Interviewer: The target is a DUF305 domain-containing protein from a viral metagenome.

Target sequence: MEHIKHMKLDDEMYIKHMIPHHQVAVDMSKVLLKNTKNDFMIYLANRIIRSQQEELILLNDMLSKKIYSYQSNLII

Starting nanobody sequence: EVQLQESGGGLVQAGGSLRLSCAASGSVFSGNTVGWYRQAPGKQREVVAVIFILGIIQYVDSVKGRFTISRDNAKNTVYLQMNSLKPEDTAVYYCNVLLRNGGVREEWGKGTLVTVSS

Computed backbone of the complex, before any changes:
């Protein structure tokens, strides 16, 4: 049987969809920080920016190197 | 290097309209978050309108229904249509783009003055 297509498709689709969602979260957080005076929102926005920028680097690297493709081929 | 230049500012009577343009030296608006900000004399710069990359558009409450942000990717230009202008809209208006690649970078225009007289 061809390597489980649902698992291969799900990994790549997940990465491709998470990249723009992370980018929006970072962008919205940066815009919020330009005007907000709410201390809780400042902490949250900075936390989101820090963590999701790091994840964007990882997600883009995984996509460009097709890490999900090599790992899927070895599942059996 | 990306350069942004605003235009279309000027003096206008209250109730009037202006259209601001922000031209980029390269194809940078497609796929990126773009926005308009303003700074009134003696005040901090504030967000006016933003187009986010997933088609989410936000306005500050004071301009909703009066201002419309748009972009034309073929012309590398972002617009702010400003209708029903009020004296409190008087400010220097700046465009901004959040760029991807190696982290999120910002590029700002040099600003254009809008003066609304009563």
């Amino acid at each position: 049987m061809e390597h489980i297509k649902h698992m291969k498709l799900d990994d790549e689709m997940y990465i491709k969809h998470m990249i723009p969602h992370h980018q929006v979260a970072v962008d919205m957080s940066k815009v919020l920080l330009k005007n907000t005076k709410n201390d809780f929102m400042i902490y949250l926005a900075n936390r989101i920016i820090r963590s999701q920028q790091e994840e964007l680097i990882l997600l883009n690297d995984m996509l460009s190197k097709k890490i999900y493709s090599y790992q899927s081929n070895l599942i059996i | 290097e990306v350069q942004l230049q605003e235009s279309g500012g000027g003096l206008v009577q209250a109730g009037g309209s202006l259209r601001l343009s922000c031209a980029a030296s390269g194809s940078v608006f497609s796929g990126n978050t773009v926005g308009w900000y303003r700074q009134a004399p003696g005040k901090q710069r504030e967000v006016v309108a933003v187009i986010f990359i997933l088609g989410i558009i936000q306005y500050v409450d004071s301009v909703k229904g009066r201002f419309t942000i748009s972009r034309d990717n073929a012309k590398n230009t972002v617009y702010l249509q400003m209708n029903s202008l009020k004296p409190e809209d008087t400010a220097v208006y700046y465009c901004n783009v959040l760029l991807r690649n190696g982290g999120v970078r910002e590029e700002w225009g040099k600003g254009t003055l809008v003066t609304v007289s009563s």

Designer: All structures and binding effects discussed here come from computation, not measurement.

Interviewer: Numbering sequentially along each chain, the first trial changes the binder's leucine 54 to phenylalanine, glutamine 58 to asparagine and leucine 98 to arginine. What happens?

Designer: Binding is predicted to weaken greatly, and no reliable pose emerges. In the starting design, Leu54 in CDR2 rests on the target's Pro20 and Val24, and Leu98 in CDR3 on its Asp27, while Gln58 only grazes its Met28. Added bulk or charge may disturb that packing.

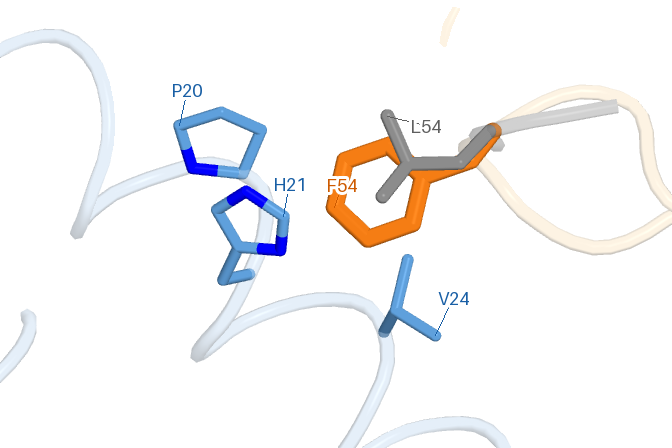
Leucine 54 to phenylalanine, overlaid on the earlier pose near Pro20, His21 and Val24, with the old side chain gray, the new orange and target residues blue. The close-ups each come from a single predicted structure, whose polar contacts are dashed; the text follows the consensus of the predictions, so the two can differ.

Interviewer: What about threonine 33 to asparagine, isoleucine 53 to arginine and glutamate 106 to glutamine?

Designer: They are expected to reduce affinity sharply, leaving no trustworthy pose. They put at risk Thr33's hydrogen bond from CDR1 to target Asp27, Ile53's packing on target Gln23 and Val24, and Glu106's salt bridge with target Lys34, which neutral glutamine cannot form.

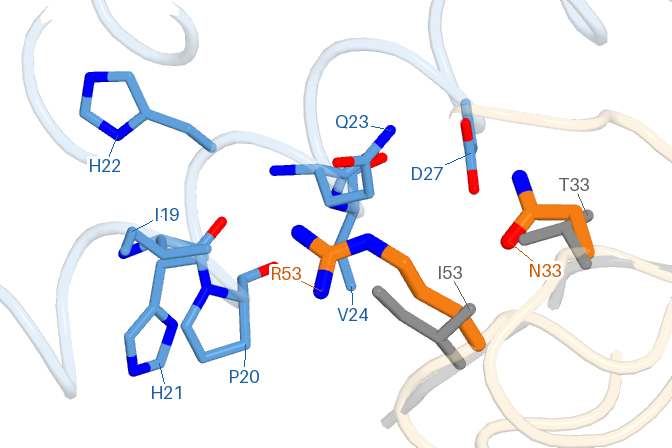
Isoleucine 53 to arginine and threonine 33 to asparagine, overlaid on the earlier pose near target Gln23, Val24 and Asp27.

Interviewer: And phenylalanine 52 to glutamate with leucine 54 to histidine?

Designer: The pair underperforms badly in silico, without a dependable pose. Phe52 covers the target's Asp27, Met28 and Val31. Glutamate would bring negative charge beside an acid, and histidine would add polarity against target Pro20 and Val24, so either could be responsible.

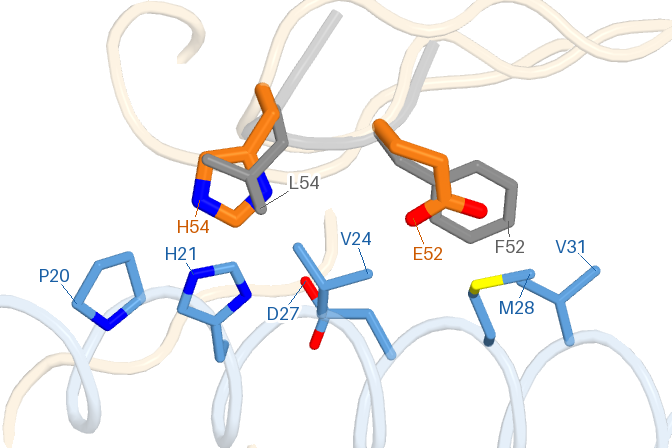
Phenylalanine 52 to glutamate and leucine 54 to histidine, overlaid on the earlier pose near target Pro20, Val24, Asp27, Met28 and Val31.

Interviewer: How do isoleucine 53 to proline, glutamine 58 to phenylalanine and arginine 100 to histidine fare?

Designer: They are predicted to strengthen binding, and this becomes the running best. Arg100 in CDR3 packed against and hydrogen-bonded to target Gln23. His100 touches the target's Gln23, Val26 and Leu56 and hydrogen-bonds to its Asp27. Pro53 keeps only target Val24, and Phe58 makes no lasting contact. Elsewhere, binder Leu54 gains target His21, while binder Val47 loses a backbone hydrogen bond to target Asn35. Histidine's compact, polar ring plausibly helps, though its effect is not isolated.

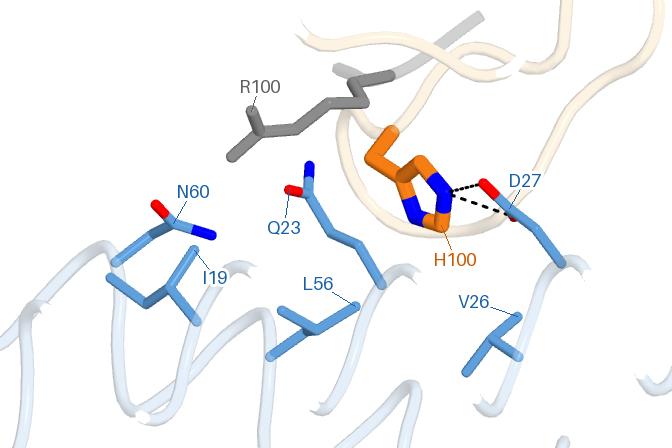
Arginine 100 to histidine, with target Gln23, Val26, Asp27 and Leu56.

Interviewer: Next come asparagine 32 to aspartate, proline 53 to tyrosine and glycine 103 to glutamate.

Designer: That combination is predicted to be deleterious. Tyr53 actually touches more than proline, adding the target's Pro20 and Gln23 to Val24. Position 32 stays out of steady contact, and Glu103 loses glycine's faint contact with target Gln53 and Ile57. The contacts leave the loss unexplained, though two new acids may suit a surface bearing Asp27 and Glu54 poorly.

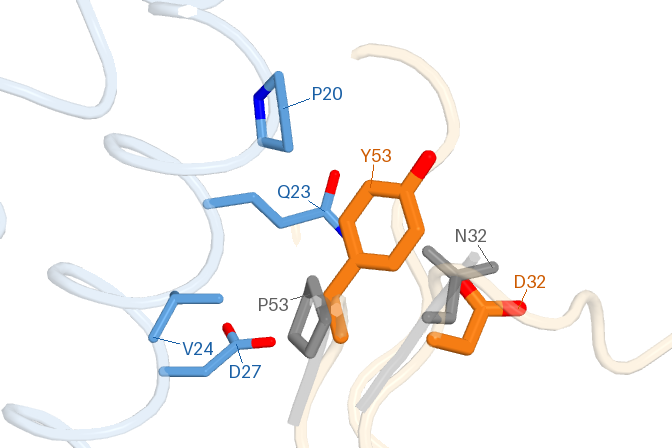
Proline 53 to tyrosine and asparagine 32 to aspartate, with target Pro20, Gln23, Val24 and Asp27.

Interviewer: What follows from phenylalanine 52 to tyrosine and phenylalanine 58 to glutamine?

Designer: This variant outperforms the running best in silico and takes its place. Tyr52 covers the same target residues, Asp27, Met28 and Val31, and the restored Gln58 just brushes Val31. Tyrosine keeps the aromatic face while adding a hydroxyl, but such similar contacts do not explain the gain.

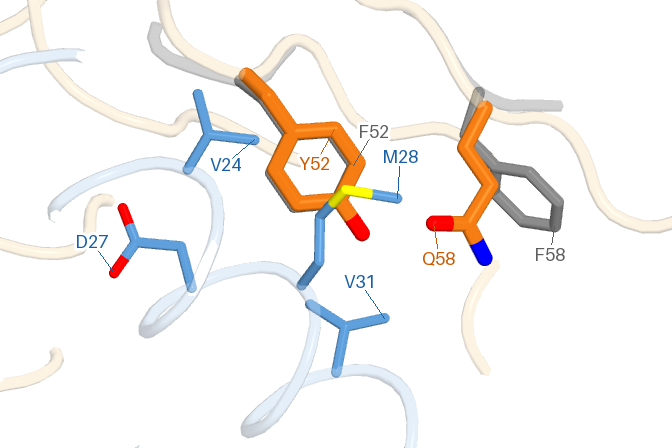
Phenylalanine 52 to tyrosine and phenylalanine 58 to glutamine, with target Val24, Asp27, Met28 and Val31.

Interviewer: Now take threonine 33 to glutamate, isoleucine 56 to proline and leucine 98 to isoleucine.

Designer: A large drop in affinity is expected, and the pose becomes uncertain. Thr33 and Leu98 both met target Asp27, which glutamate could repel. Proline might also reshape CDR2, where Ile56 lay against target Val24.

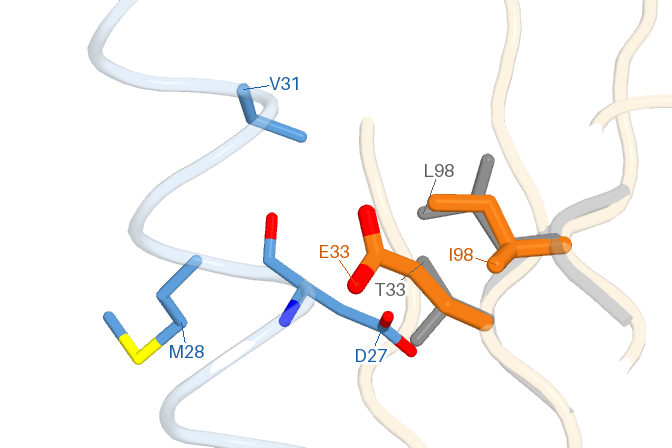
Threonine 33 to glutamate and leucine 98 to isoleucine, overlaid on the earlier pose near target Asp27, Met28 and Val31.

Interviewer: What about leucine 98 to phenylalanine with glycine 103 to arginine?

Designer: These replacements are predicted to be beneficial and join the running best. Phe98 extends leucine's contact with target Asp27 to Lys30 and Val31. Arg103 forms a salt bridge with target Glu54, where glycine only skimmed the surface, and binder Val104 gains a backbone hydrogen bond to target Gln53. Broader packing and complementary charge could both contribute.

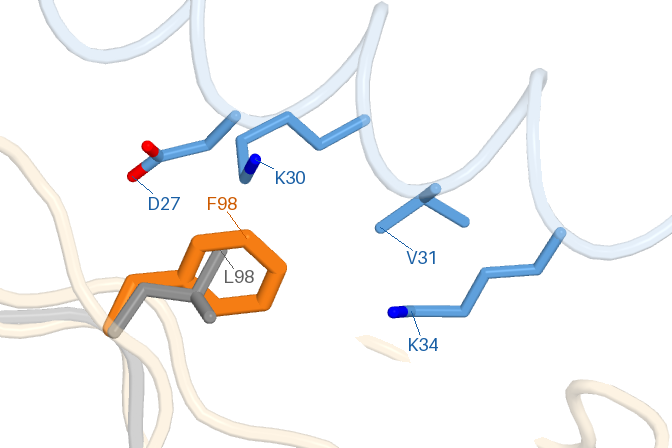
Leucine 98 to phenylalanine, with target Asp27, Lys30, Val31 and Lys34.

Interviewer: How about threonine 33 to arginine, proline 53 to tryptophan and valine 104 to tyrosine?

Designer: Predicted binding is much weaker, with no credible pose. Val104 sat against the target's Val26, Lys30 and Gln53, Pro53 against its Val24, and Thr33 against its Asp27. All three replacements are far larger, so crowding is plausible, even though arginine complements aspartate in charge.

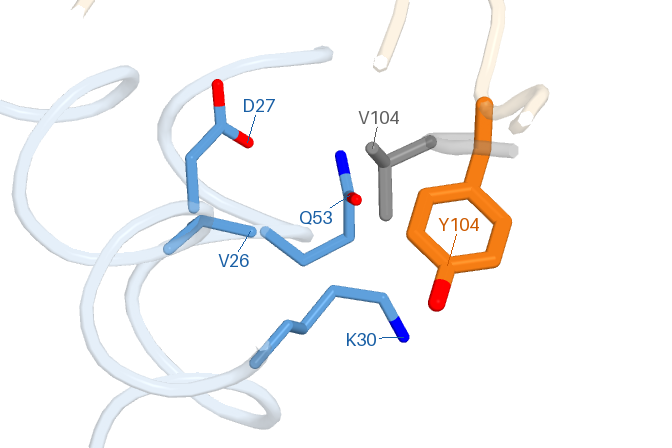
Valine 104 to tyrosine, overlaid on the earlier pose near target Val26, Asp27, Lys30 and Gln53.

Interviewer: And glycine 31 to isoleucine, threonine 33 to lysine and valine 104 to isoleucine?

Designer: They underperform heavily in silico, again without a convincing pose. Gly31 hardly reached target Gln23, but its flexibility may matter to CDR1. Lysine may be too long to reproduce Thr33's bond to target Asp27. The mild change at 104 cannot be judged separately.

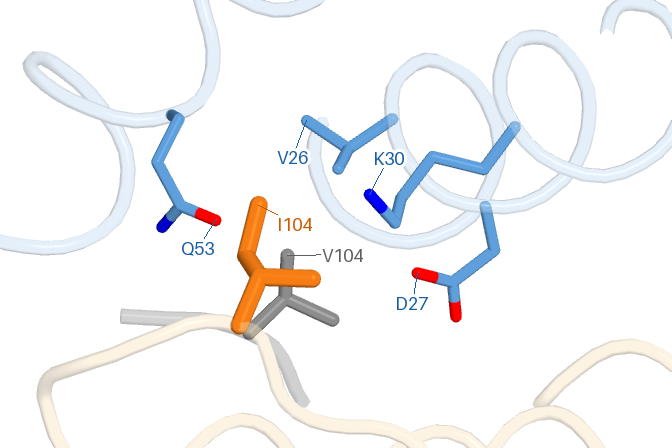
Valine 104 to isoleucine, overlaid on the earlier pose near target Val26, Asp27, Lys30 and Gln53.

Interviewer: What comes of valine 50 to alanine, leucine 54 to phenylalanine and glycine 102 to alanine?

Designer: The set is predicted to be strongly deleterious, and no pose is well supported. Val50 and Gly102 had only marginal target contacts, whereas Leu54 fitted against the target's Pro20, His21 and Val24. A rigid ring may fit there poorly, although the other replacements could alter the binder's own shape.

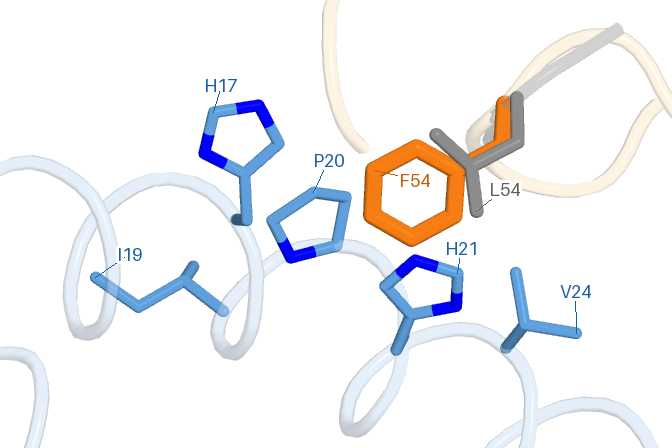
Leucine 54 to phenylalanine, overlaid on the earlier pose near target Pro20, His21 and Val24.

Interviewer: Next is phenylalanine 98 to tyrosine with valine 104 to aspartate.

Designer: Affinity is expected to fall steeply, with no reliable placement on the target. Both replacements add polarity where hydrophobic side chains packed, Phe98 on target Asp27, Lys30 and Val31, and Val104 on target Val26, Lys30 and Gln53. Shielding a hydroxyl or carboxylate from water may be costly there.

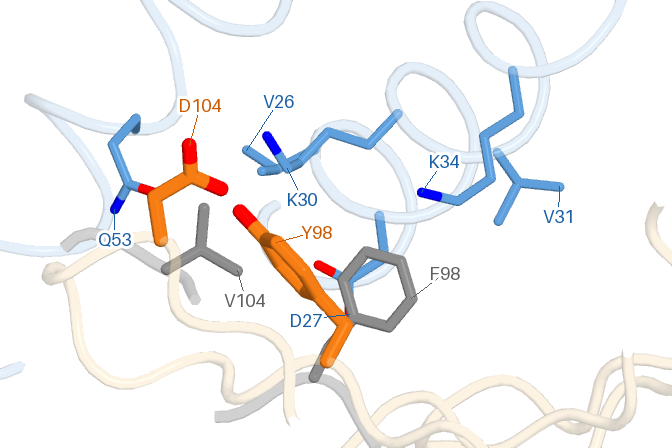
Valine 104 to aspartate and phenylalanine 98 to tyrosine, overlaid on the earlier pose near target Val26, Asp27, Lys30, Val31 and Gln53.

Interviewer: What about tyrosine 52 to aspartate, phenylalanine 98 to methionine and arginine 103 to alanine?

Designer: They are predicted to weaken binding greatly. Asp52 touches target Val24 and Met28 but gives up Asp27 and Val31. Met98 also loses target Val31, and Ala103 cannot pair with target Glu54. Binder Glu106 gains a salt bridge with target Lys30, which apparently does not compensate.

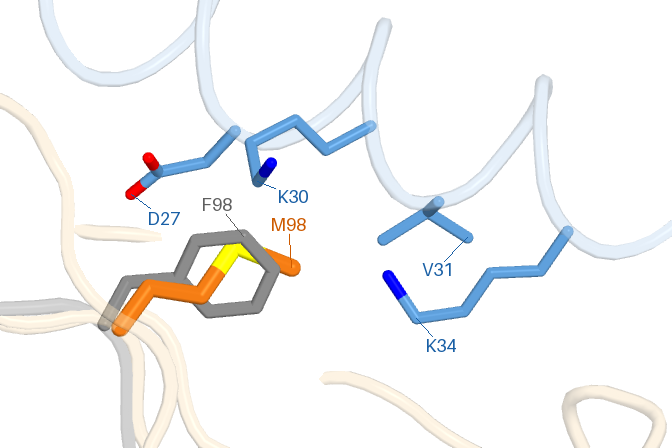
Phenylalanine 98 to methionine, with target Asp27, Lys30, Val31 and Lys34.

Interviewer: And tyrosine 52 to asparagine, phenylalanine 98 to isoleucine and arginine 103 to glycine?

Designer: This variant also underperforms severely in silico, and its pose is unresolved. It removes both rings that covered target Asp27 and Val31, along with the charge that paired with target Glu54, probably leaving too little to anchor it.

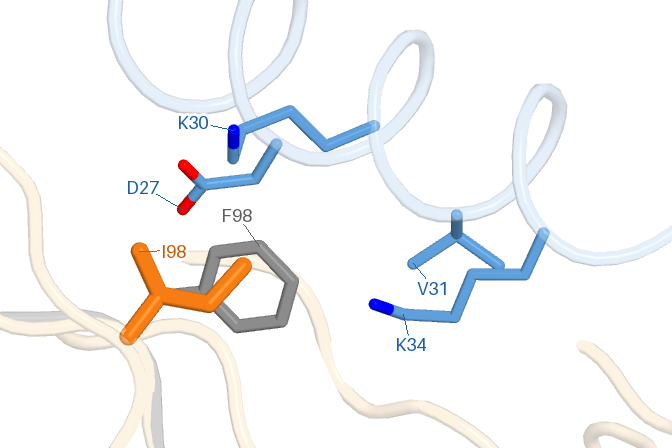
Phenylalanine 98 to isoleucine, overlaid on the earlier pose near target Asp27, Lys30, Val31 and Lys34.

Interviewer: How does tyrosine 52 to isoleucine with glycine 102 to leucine do?

Designer: It is expected to reduce affinity substantially. Ile52 meets target Val24 and Met28, abandoning Asp27 and Val31. Leu102 picks up target Ile57, and Glu106 pairs with target Lys30, but the binder's Arg45 and Val47 lose their backbone hydrogen bonds to target Asn35. Hydrophobicity alone may not substitute for a flat ring at 52.

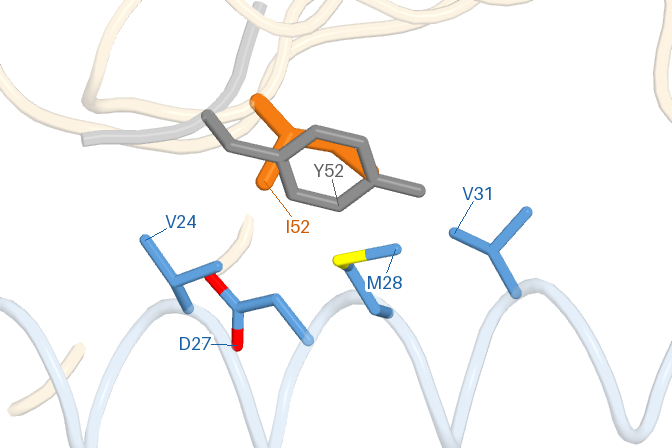
Tyrosine 52 to isoleucine, with target Val24, Asp27, Met28 and Val31.

Interviewer: Now isoleucine 56 to valine and glutamate 106 to proline?

Designer: The pair is predicted to be highly deleterious, and the binder adopts a different pose. Val56 no longer holds target Val24, and Pro106 lies against target Tyr70 instead of pairing with Lys34. Losing that charge pair or constraining the CDR3 backbone could drive the shift.

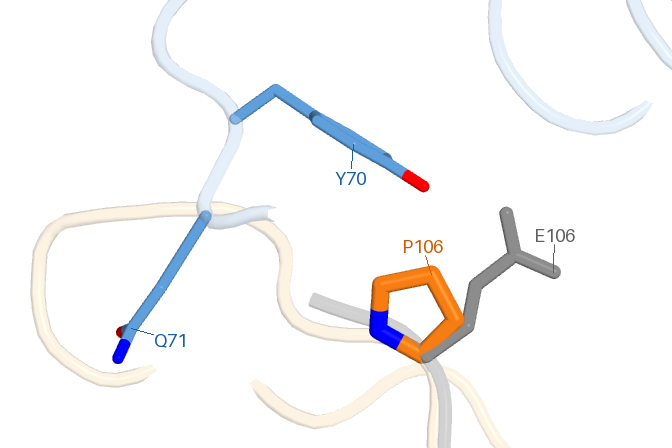
Glutamate 106 to proline near target Tyr70 and Gln71, with the old binder overlaid on the new pose.

Interviewer: What about tyrosine 52 to glutamate, isoleucine 56 to histidine and glycine 102 to arginine?

Designer: Much weaker binding is predicted, without a trustworthy pose. Glutamate again replaces a ring with an acid beside target Asp27, histidine brings polarity to target Val24, and arginine adds bulk near target Gln53 and Ile57. Any of these might contribute.

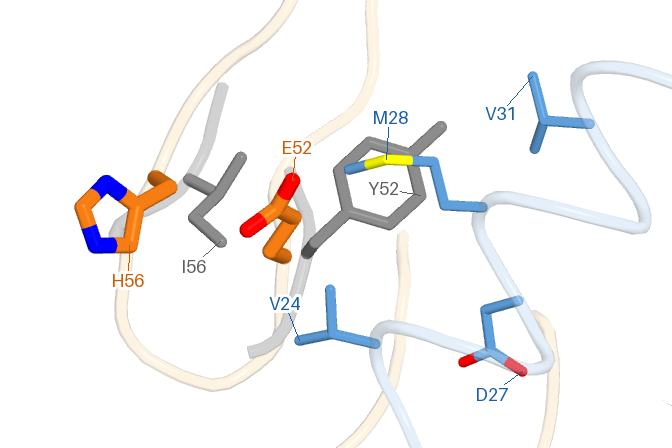
Tyrosine 52 to glutamate and isoleucine 56 to histidine, overlaid on the earlier pose near target Val24, Asp27, Met28 and Val31.

Interviewer: And isoleucine 56 to leucine, histidine 100 to phenylalanine and arginine 103 to valine?

Designer: They underperform the running best in silico. Binder Leu56 moves from target Val24 to Met28. Phe100 touches the target's Leu56 and Ile57 but loses Gln23, Val26 and the hydrogen bond to Asp27. The salt bridge to target Glu54 and both backbone bonds to target Asn35 disappear too, suggesting that hydrophobic contact does not make up for these polar links.

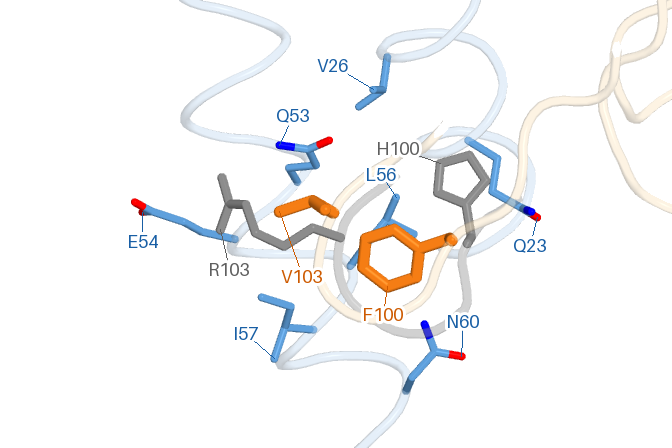
Histidine 100 to phenylalanine and arginine 103 to valine, with target Gln23, Val26, Gln53, Glu54, Leu56 and Ile57.

Interviewer: Which design is best overall?

Designer: The one from the eighth trial, carrying Tyr52, Pro53, Phe98, His100 and Arg103. It far outperforms the starting design in silico, and its interface is confidently predicted.

Final sequence: EVQLQESGGGLVQAGGSLRLSCAASGSVFSGNTVGWYRQAPGKQREVVAVIYPLGIIQYVDSVKGRFTISRDNAKNTVYLQMNSLKPEDTAVYYCNVFLHNGRVREEWGKGTLVTVSS

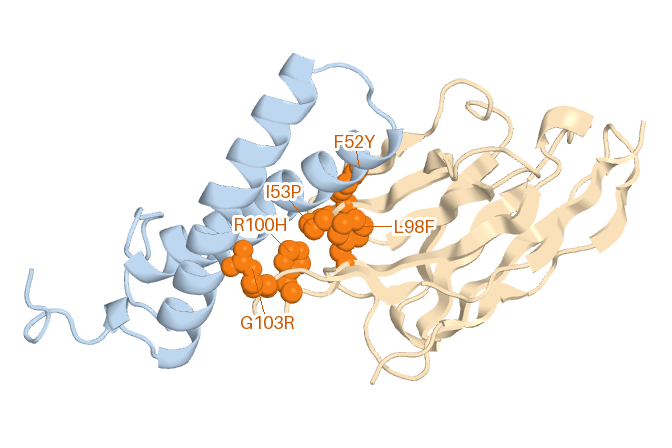
The final complex, with the target pale blue, the binder pale orange and side chains that differ from the start as orange spheres.

Interviewer: What does this target want from a binder?

Designer: The predictions favor aromatic rings at binder positions 52 and 98, tyrosine and phenylalanine, over the helix bearing target Asp27 and Val31. They favor compact hydrogen-bonding partners for that Asp27, the binder's Thr33 and His100. Modest hydrophobic side chains suit the flanks, with binder Pro53, Leu54 and Ile56 around target Val24, and binder Val104 against target Val26. Complementary charges complete the interface, binder Arg103 with target Glu54 and binder Glu106 with target Lys34, while the framework's Tyr37, Arg45 and Val47 hold the target's Lys34 and Asn35 region.

Because replacements always came in groups, individual preferences remain inferences. Still, the predictions argue against acids near target Asp27, long side chains at binder position 33, extra bulk or polarity at 54 and 104, and giving up the ring at 52 or either salt bridge.